The target is flavodoxin from Campylobacterales, a small electron-transfer protein.

Target sequence: MKIALLYGSTHGTTKKIVKKLSDYISFEYDIFNVKDISISTFLLDYELLFFICPTYGDEELQEDMEEFLKYFKFDLTSKKYVICETGNYYGYDNFEFGAKKIIDWHLKNLGATEYYKGFSLDTLPRIDWQSFKKWLDKLNFRIINA

The starting design, a 64-residue minibinder: QEFDDDDFSEEDWAELIRLGKILKRKFPENPELFGMDPAEFARLLFEGNIPALRALLRRVEAAQ

Here is the predicted structure of the unmutated complex.
Amino acid sequence: MKIALLYGSTHGTTKKIVKKLSDYISFEYDIFNVKDISISTFLLDYELLFFICPTYGDEELQEDMEEFLKYFKFDLTSKKYVICETGNYYGYDNFEFGAKKIIDWHLKNLGATEYYKGFSLDTLPRIDWQSFKKWLDKLNFRIINA
Amino acid sequence: QEFDDDDFSEEDWAELIRLGKILKRKFPENPELFGMDPAEFARLLFEGNIPALRALLRRVEAAQ
Repeated sequence: MKIALLYGSTHGTTKKIVKKLSDYISFEYDIFNVKDISISTFLLDYELLFFICPTYGDEELQEDMEEFLKYFKFDLTSKKYVICETGNYYGYDNFEFGAKKIIDWHLKNLGATEYYKGFSLDTLPRIDWQSFKKWLDKLNFRIINA
Repeated sequence: QEFDDDDFSEEDWAELIRLGKILKRKFPENPELFGMDPAEFARLLFEGNIPALRALLRRVEAAQ
């Protein structure tokens, strides 16, 4: 399975998470910061699109990812995706993550299918590495046994 | 820049996560017991002062 990891990061926390990803998974992937992608047609060569992106206050998508999605509008029938969003989970019943929902809606509207359930990685007070590892272990198992 | 650039031990990192989960669950249940608004609460969590967070938890639990 040819896998692209696509990330957006403004404050460095998501970039730090992406740098440590190889410690938790054994599948191969190509890594792209979406701010560095001007022409995205090469992404159509990948079978699985793995998105990692923060949610900011007001449930906003990170701005490089938002800009990227404006131009990432190809037919994605037969493509698969999985989304990990990062952000501060404040524990309120009405707290809403935005990044995963926005990316999910965009990709589904282009015909892509969710490969595995998404994850919301809490970064408040610090990155919850144990919860991330548990989710990644299941994703990794699914990919290597595909 | 975020406070998560601090070098916490593995044990302190785990303790911060534990305290954070408990306090974040309790805050919306009884915000008045905390004596701070949500922004102040988030800032206290970000600072990662384990003794201060433990003291807050003890105070909130004693008032329940």

The site spans a tyrosine-rich patch of the target around Tyr89, Tyr90 and Tyr92, and a loop from Leu124 to Asp128, flanked by Asp122 and Trp129. The binder meets it with two helices, while its acidic opening loop reaches the target's Lys16 and Arg126. All structures and outcomes here come from computation, and none has been confirmed by experiment. Each trial alters the binder and is compared with the best design so far.

Binder Ile17, in the first helix, packs against the target's Arg126 and Asp128. What does Ile17→Asn do? The change is predicted to be severely damaging, and no reliable pose emerges. Even charged residues offer nonpolar carbon to pack against, and a small polar amide probably covers it less well than isoleucine.

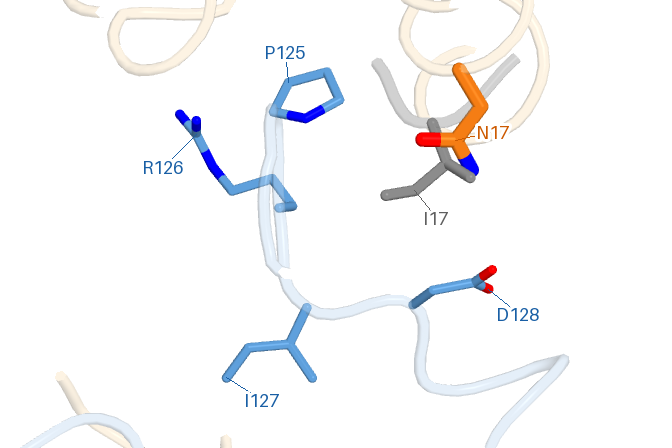
Ile17→Asn beside target Arg126 and Asp128, with the old side chain in gray, the new one in orange and target residues in blue. The close-ups each come from a single predicted structure, whose polar contacts are dashed; a bond that most other predictions lack is treated as absent in the text.

Next door, binder Leu16 only grazes the target's Pro125 and Arg126. How does Leu16→Ala fare? Predicted binding is much weaker, and the binder cannot be placed with confidence. Such light contact hardly explains the loss, though leucine's bulk may support the binder's own fold.

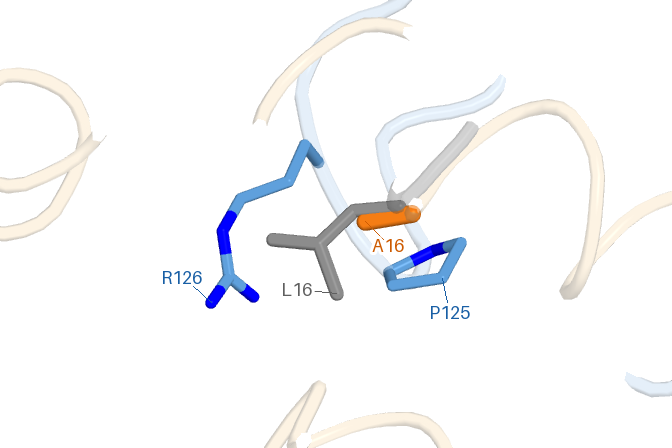
Leu16→Ala near target Pro125 and Arg126.

In the opening loop, binder Asp5 forms a salt bridge with target Lys16. What follows from reversing its charge with Asp5→Arg? The change is predicted to be tolerated, without any gain, so the starting design stays. Arg5 finds no lasting partner. Elsewhere, binder Phe8 settles on target Arg126, and binder Lys24 and Pro38 gain hydrogen bonds, while Lys24 stops packing on target Leu124. The salt bridge seems dispensable.

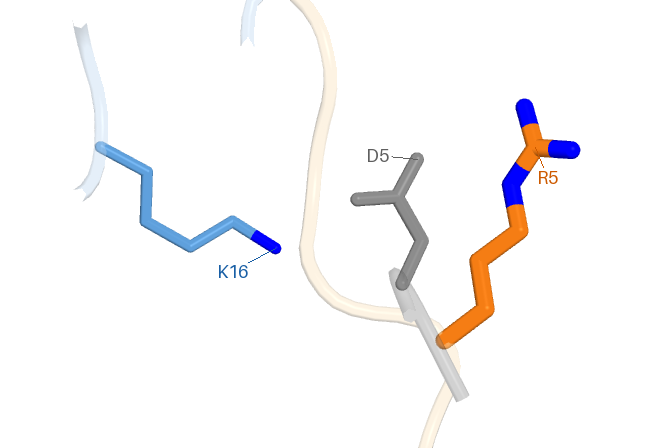
Asp5→Arg near target Lys16.

Binder Asp4 brushes the target's Lys16 and Arg126, as binder Leu16 does Pro125 and Arg126. What comes of Asp4→Glu/Leu16→Lys? The pair is predicted to be highly damaging and leaves the pose uncertain. The two effects cannot be separated, but the earlier alanine result casts suspicion on losing leucine, and lysine would put a positive charge near the target's arginine.

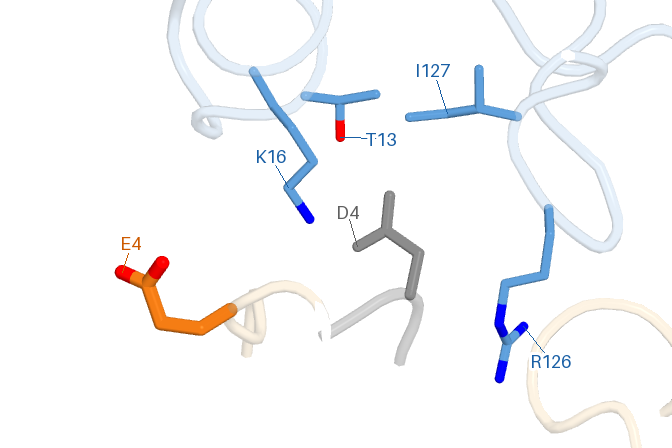
Asp4→Glu near target Lys16 and Arg126, with the variant laid onto the earlier design's pose.

Binder Lys21, on the first helix, pairs with target Asp128 in a salt bridge. What is the effect of Lys21→Met? Predicted binding falls sharply, and no dependable pose is found. Methionine has a similar reach but lacks a polar tip, which may leave the target's carboxylate without a suitable neighbor.

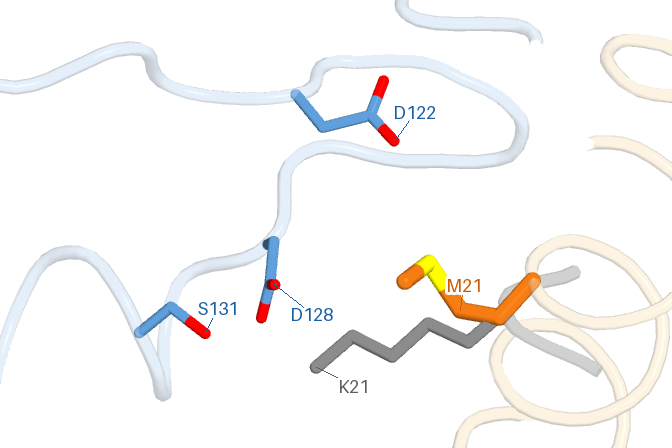
Lys21→Met near target Asp122, Asp128 and Ser131.

Binder Ile17 rests on target Arg126 and Asp128, while Pro28, farther along the helix, just skims target Gly91 and Tyr92. How does Ile17→Tyr/Pro28→Thr turn out? Binding is predicted to be far weaker, with no trustworthy placement. Tyrosine may be too bulky for isoleucine's spot, although the threonine could also contribute.

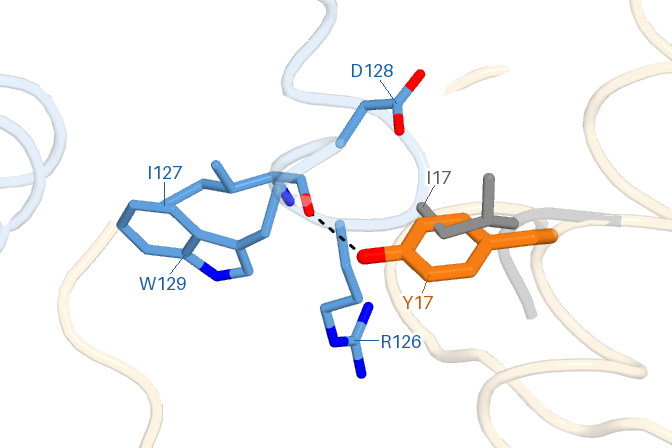
Ile17→Tyr beside target Arg126, Ile127, Asp128 and Trp129.

Binder Trp13, in the first helix, packs on target Arg126 and Trp129 and hydrogen-bonds to the backbone of Ile127, while binder Asp4 lightly touches target Lys16 and Arg126. What happens with Asp4→Asn/Trp13→Leu? Together they are predicted to be damaging. Asn4 only grazes target Lys16. Leu13 keeps Arg126 but loses Trp129 and the hydrogen bond, though binder Leu16 and Ile17 now pack on target Pro125. Losing tryptophan's broad ring and its NH donor is the likelier cause, but the trial does not isolate it.

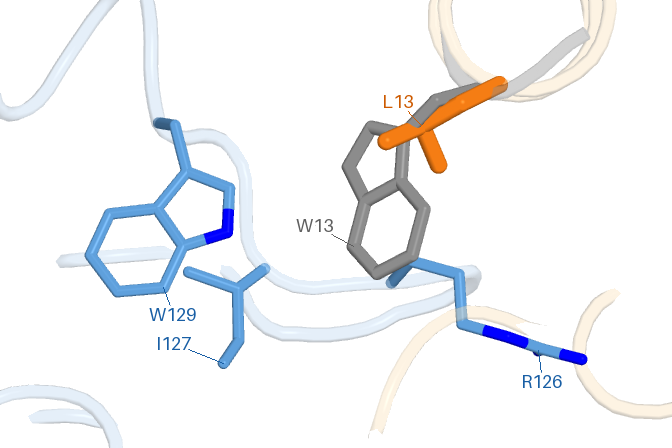
Trp13→Leu beside target Arg126, Ile127 and Trp129.

What does an acid do where binder Ile17 packs on target Arg126 and Asp128, as in Ile17→Asp? Predicted binding is greatly weakened, and the pose is unresolved. Aspartate might pair with the arginine, but it also faces a like charge. Taken with the earlier variants, this suggests that the spot needs a compact hydrocarbon side chain.

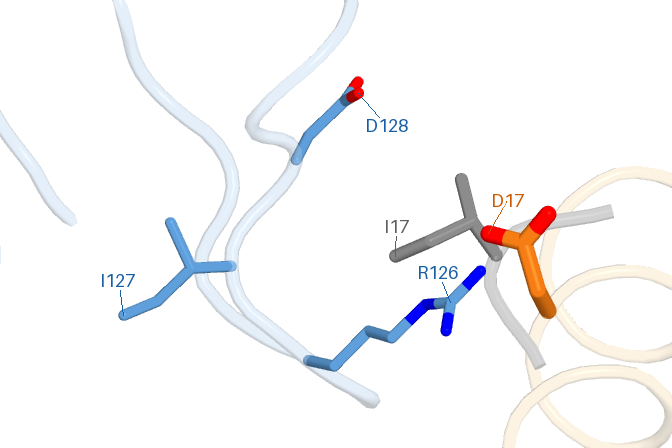
Ile17→Asp beside target Arg126, Ile127 and Asp128.

Binder Pro28 makes only glancing contact with target Gly91 and Tyr92. Where does Pro28→Ile lead? It is predicted to be advantageous, and this variant becomes the best design so far. Ile28 packs on target Tyr90 and binder Phe8 on Arg126, while binder Lys24 and Ala42 stop packing on Leu124 and Tyr90, respectively. A branched nonpolar side chain plausibly suits the aromatic ring, and removing proline may also ease the helix.

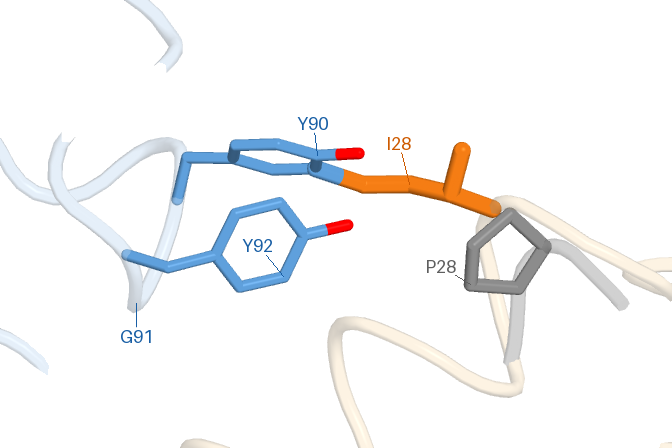
Pro28→Ile near target Tyr90, Gly91 and Tyr92.

In this design, binder Asp5 has no stable contact with the target. What does lengthening it with Asp5→Glu bring? Predicted binding is essentially unchanged, and the change is not kept. Binder Leu16 gains packing on target Pro125, but Glu5 remains unpartnered, so its extra reach appears to add nothing.

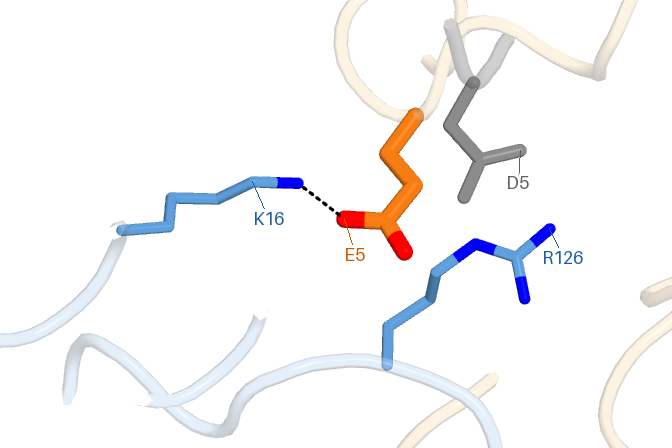
Asp5→Glu near target Lys16 and Arg126.

Binder Lys21 bridges to target Asp128, and Phe46, in the second helix, packs on target Leu124 and hydrogen-bonds through its backbone to Arg126. What is the result of Lys21→Gln/Phe46→Trp? The combination is predicted to be tolerated, but no better, and is set aside. Trp46 keeps phenylalanine's contacts, while Gln21 just brushes Asp128. Binder Ile28 and Ala42 gain packing on target Gly91 and Tyr90, and binder Leu45 loses Pro125. Glutamine's polar tip may suit this spot better than methionine did, or tryptophan may offset a loss.

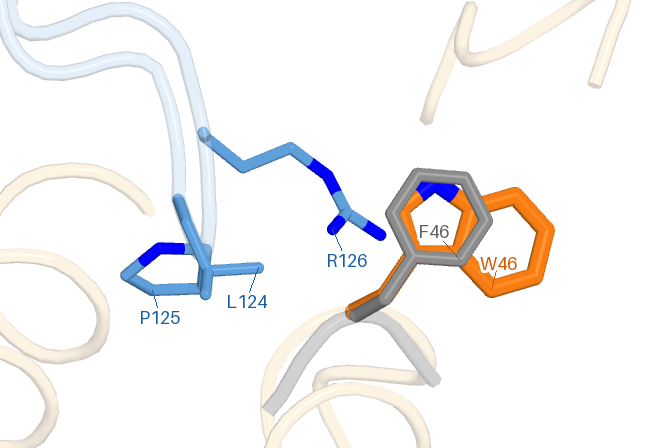
Phe46→Trp beside target Leu124, Pro125 and Arg126.

Binder Asp5 still lacks a steady partner on the target. Does removing its charge with Asp5→Gln matter? The change is predicted to be neutral and is not carried forward. Gln5 makes no lasting contact either. With positive, negative and uncharged side chains all faring alike, this loop position probably contributes little.

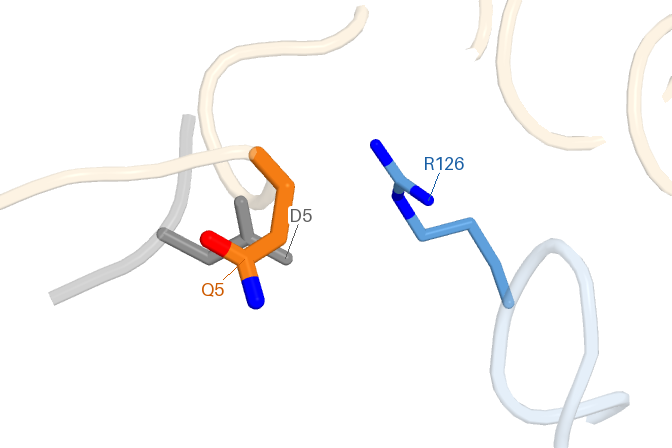
Asp5→Gln near target Arg126.

Binder Arg25, in the first helix, lies against target Tyr92. What does Arg25→Gln mean for the interface? Predicted binding stays about level, so arginine remains. Gln25 has no persistent contact with the target. Arginine can interact favorably with aromatic rings, but this particular contact seems peripheral.

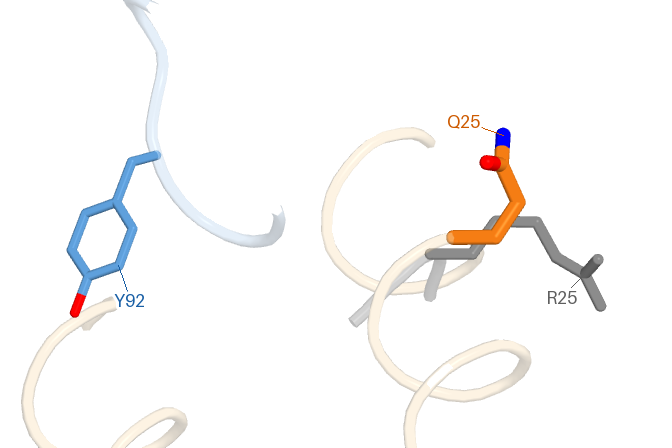
Arg25→Gln near target Tyr92.

Binder Phe8, in the opening loop, packs on target Arg126, while Pro38, in the second helix, has no consistent target contact. How does Phe8→Val/Pro38→Lys compare? Predicted binding is stronger, and both changes pass into the best design so far. Val8 only skims Arg126, and Lys38 has no steady partner. The pose shifts, however, and binder Leu16 now packs on target Pro125 and Arg126. That reseating may explain the gain, which cannot be credited to either change alone.

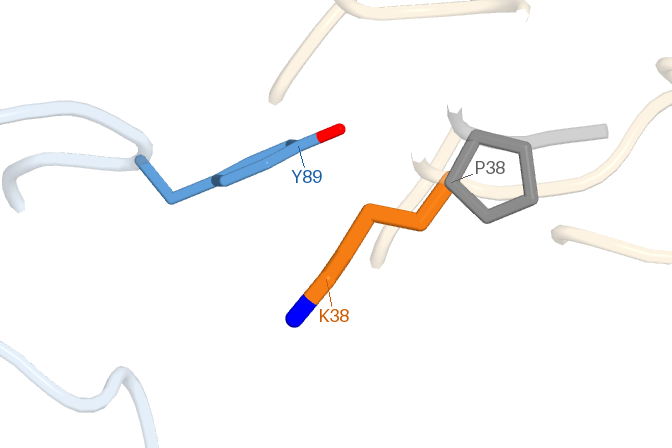
Pro38→Lys near target Tyr89.

With binder Lys38 holding no regular contact with the target, what does Lys38→Met offer? It is predicted to be tolerated, with no advantage, and lysine stays. Met38 packs on target Tyr90 and Tyr92, and binder Asp5, Lys24 and Ile28 gain contacts, while binder Leu16 loses target Pro125. The gains and the loss may cancel: added contacts need not mean stronger predicted binding.

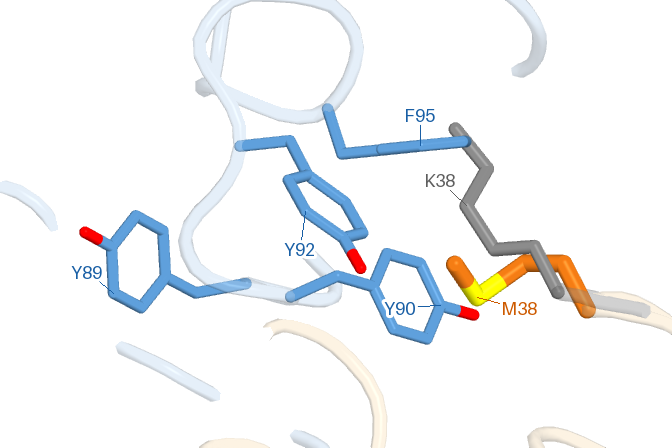
Lys38→Met near target Tyr89, Tyr90, Tyr92 and Phe95.

Binder Lys21 retains its salt bridge to target Asp128. What happens under Lys21→Val? The change is predicted to be damaging. Val21 loses steady contact with the target, even as binder Asp4 reaches target Lys20 and Trp129 and binder Lys24 packs on Tyr90. Valine and methionine both cost predicted binding, whereas the glutamine variant held level, suggesting that Asp128 prefers a polar neighbor.

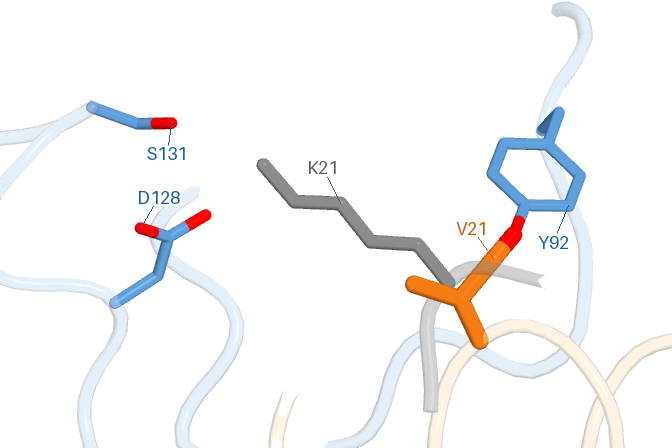
Lys21→Val near target Tyr92, Asp128 and Ser131.

In the second helix, binder Phe41 packs against target Tyr89. What does Phe41→Leu produce? Binding is predicted to be stronger, making this the best design so far. Leu41 packs on target Tyr90 instead. Binder Lys24 and Phe27 also close onto that tyrosine, and the backbone of binder Lys38 hydrogen-bonds to it, while binder Phe46 stops packing on target Leu124. The smaller side chain probably lets both helices gather around Tyr90.

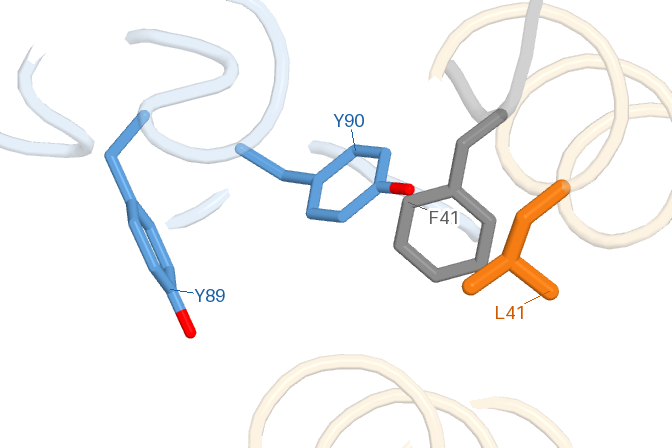
Phe41→Leu beside target Tyr89 and Tyr90.

Binder Lys24, in the first helix, packs on target Tyr89 and Tyr90, forms a salt bridge with Asp122 and hydrogen-bonds to the backbone of Leu124. What is the outcome of Lys24→Val? It is predicted to be deeply damaging, and no convincing pose remains. Valine has neither lysine's long stem nor its charged tip, so it likely cannot link the tyrosines with the polar groups beyond them.

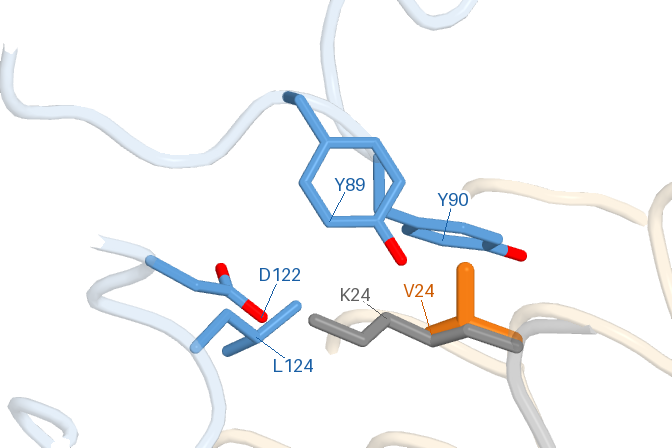
Lys24→Val near target Tyr89, Tyr90, Asp122 and Leu124, with the variant laid onto the earlier design's pose.

The best design overall carries Phe8→Val/Pro28→Ile/Pro38→Lys/Phe41→Leu. Its predicted binding is far stronger than the starting design's, and its interface is modelled with confidence.

Final sequence: QEFDDDDVSEEDWAELIRLGKILKRKFIENPELFGMDKAELARLLFEGNIPALRALLRRVEAAQ

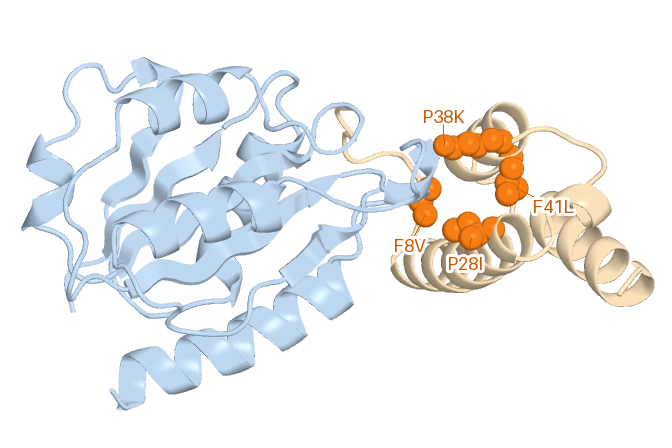
The whole final complex, with the target in pale blue, the binder in pale orange and the side chains that differ from the start as orange spheres.

Along the target's loop from Pro125 to Asp128, the predictions favor nonpolar packing from the binder's first helix: leucine at 16, isoleucine at 17 and probably tryptophan at 13, which also donates a backbone hydrogen bond. For the target's acids, they favor lysine at binder position 24, facing Asp122, and lysine or perhaps another long polar residue at 21, facing Asp128.

At the target's aromatic patch, the predictions favor medium-sized nonpolar side chains. Binder Leu41 joins Phe27, Lys38 and Ala42 around target Tyr90, and binder Ile28 ends up against target Phe95. Binder positions 5 and 25 look forgiving, and 38 accepts lysine or methionine. The changes to avoid, by these predictions, are shrinking Leu16, putting small polar residues or possibly bulky rings at 17, and replacing Lys21 or Lys24 with nonpolar side chains.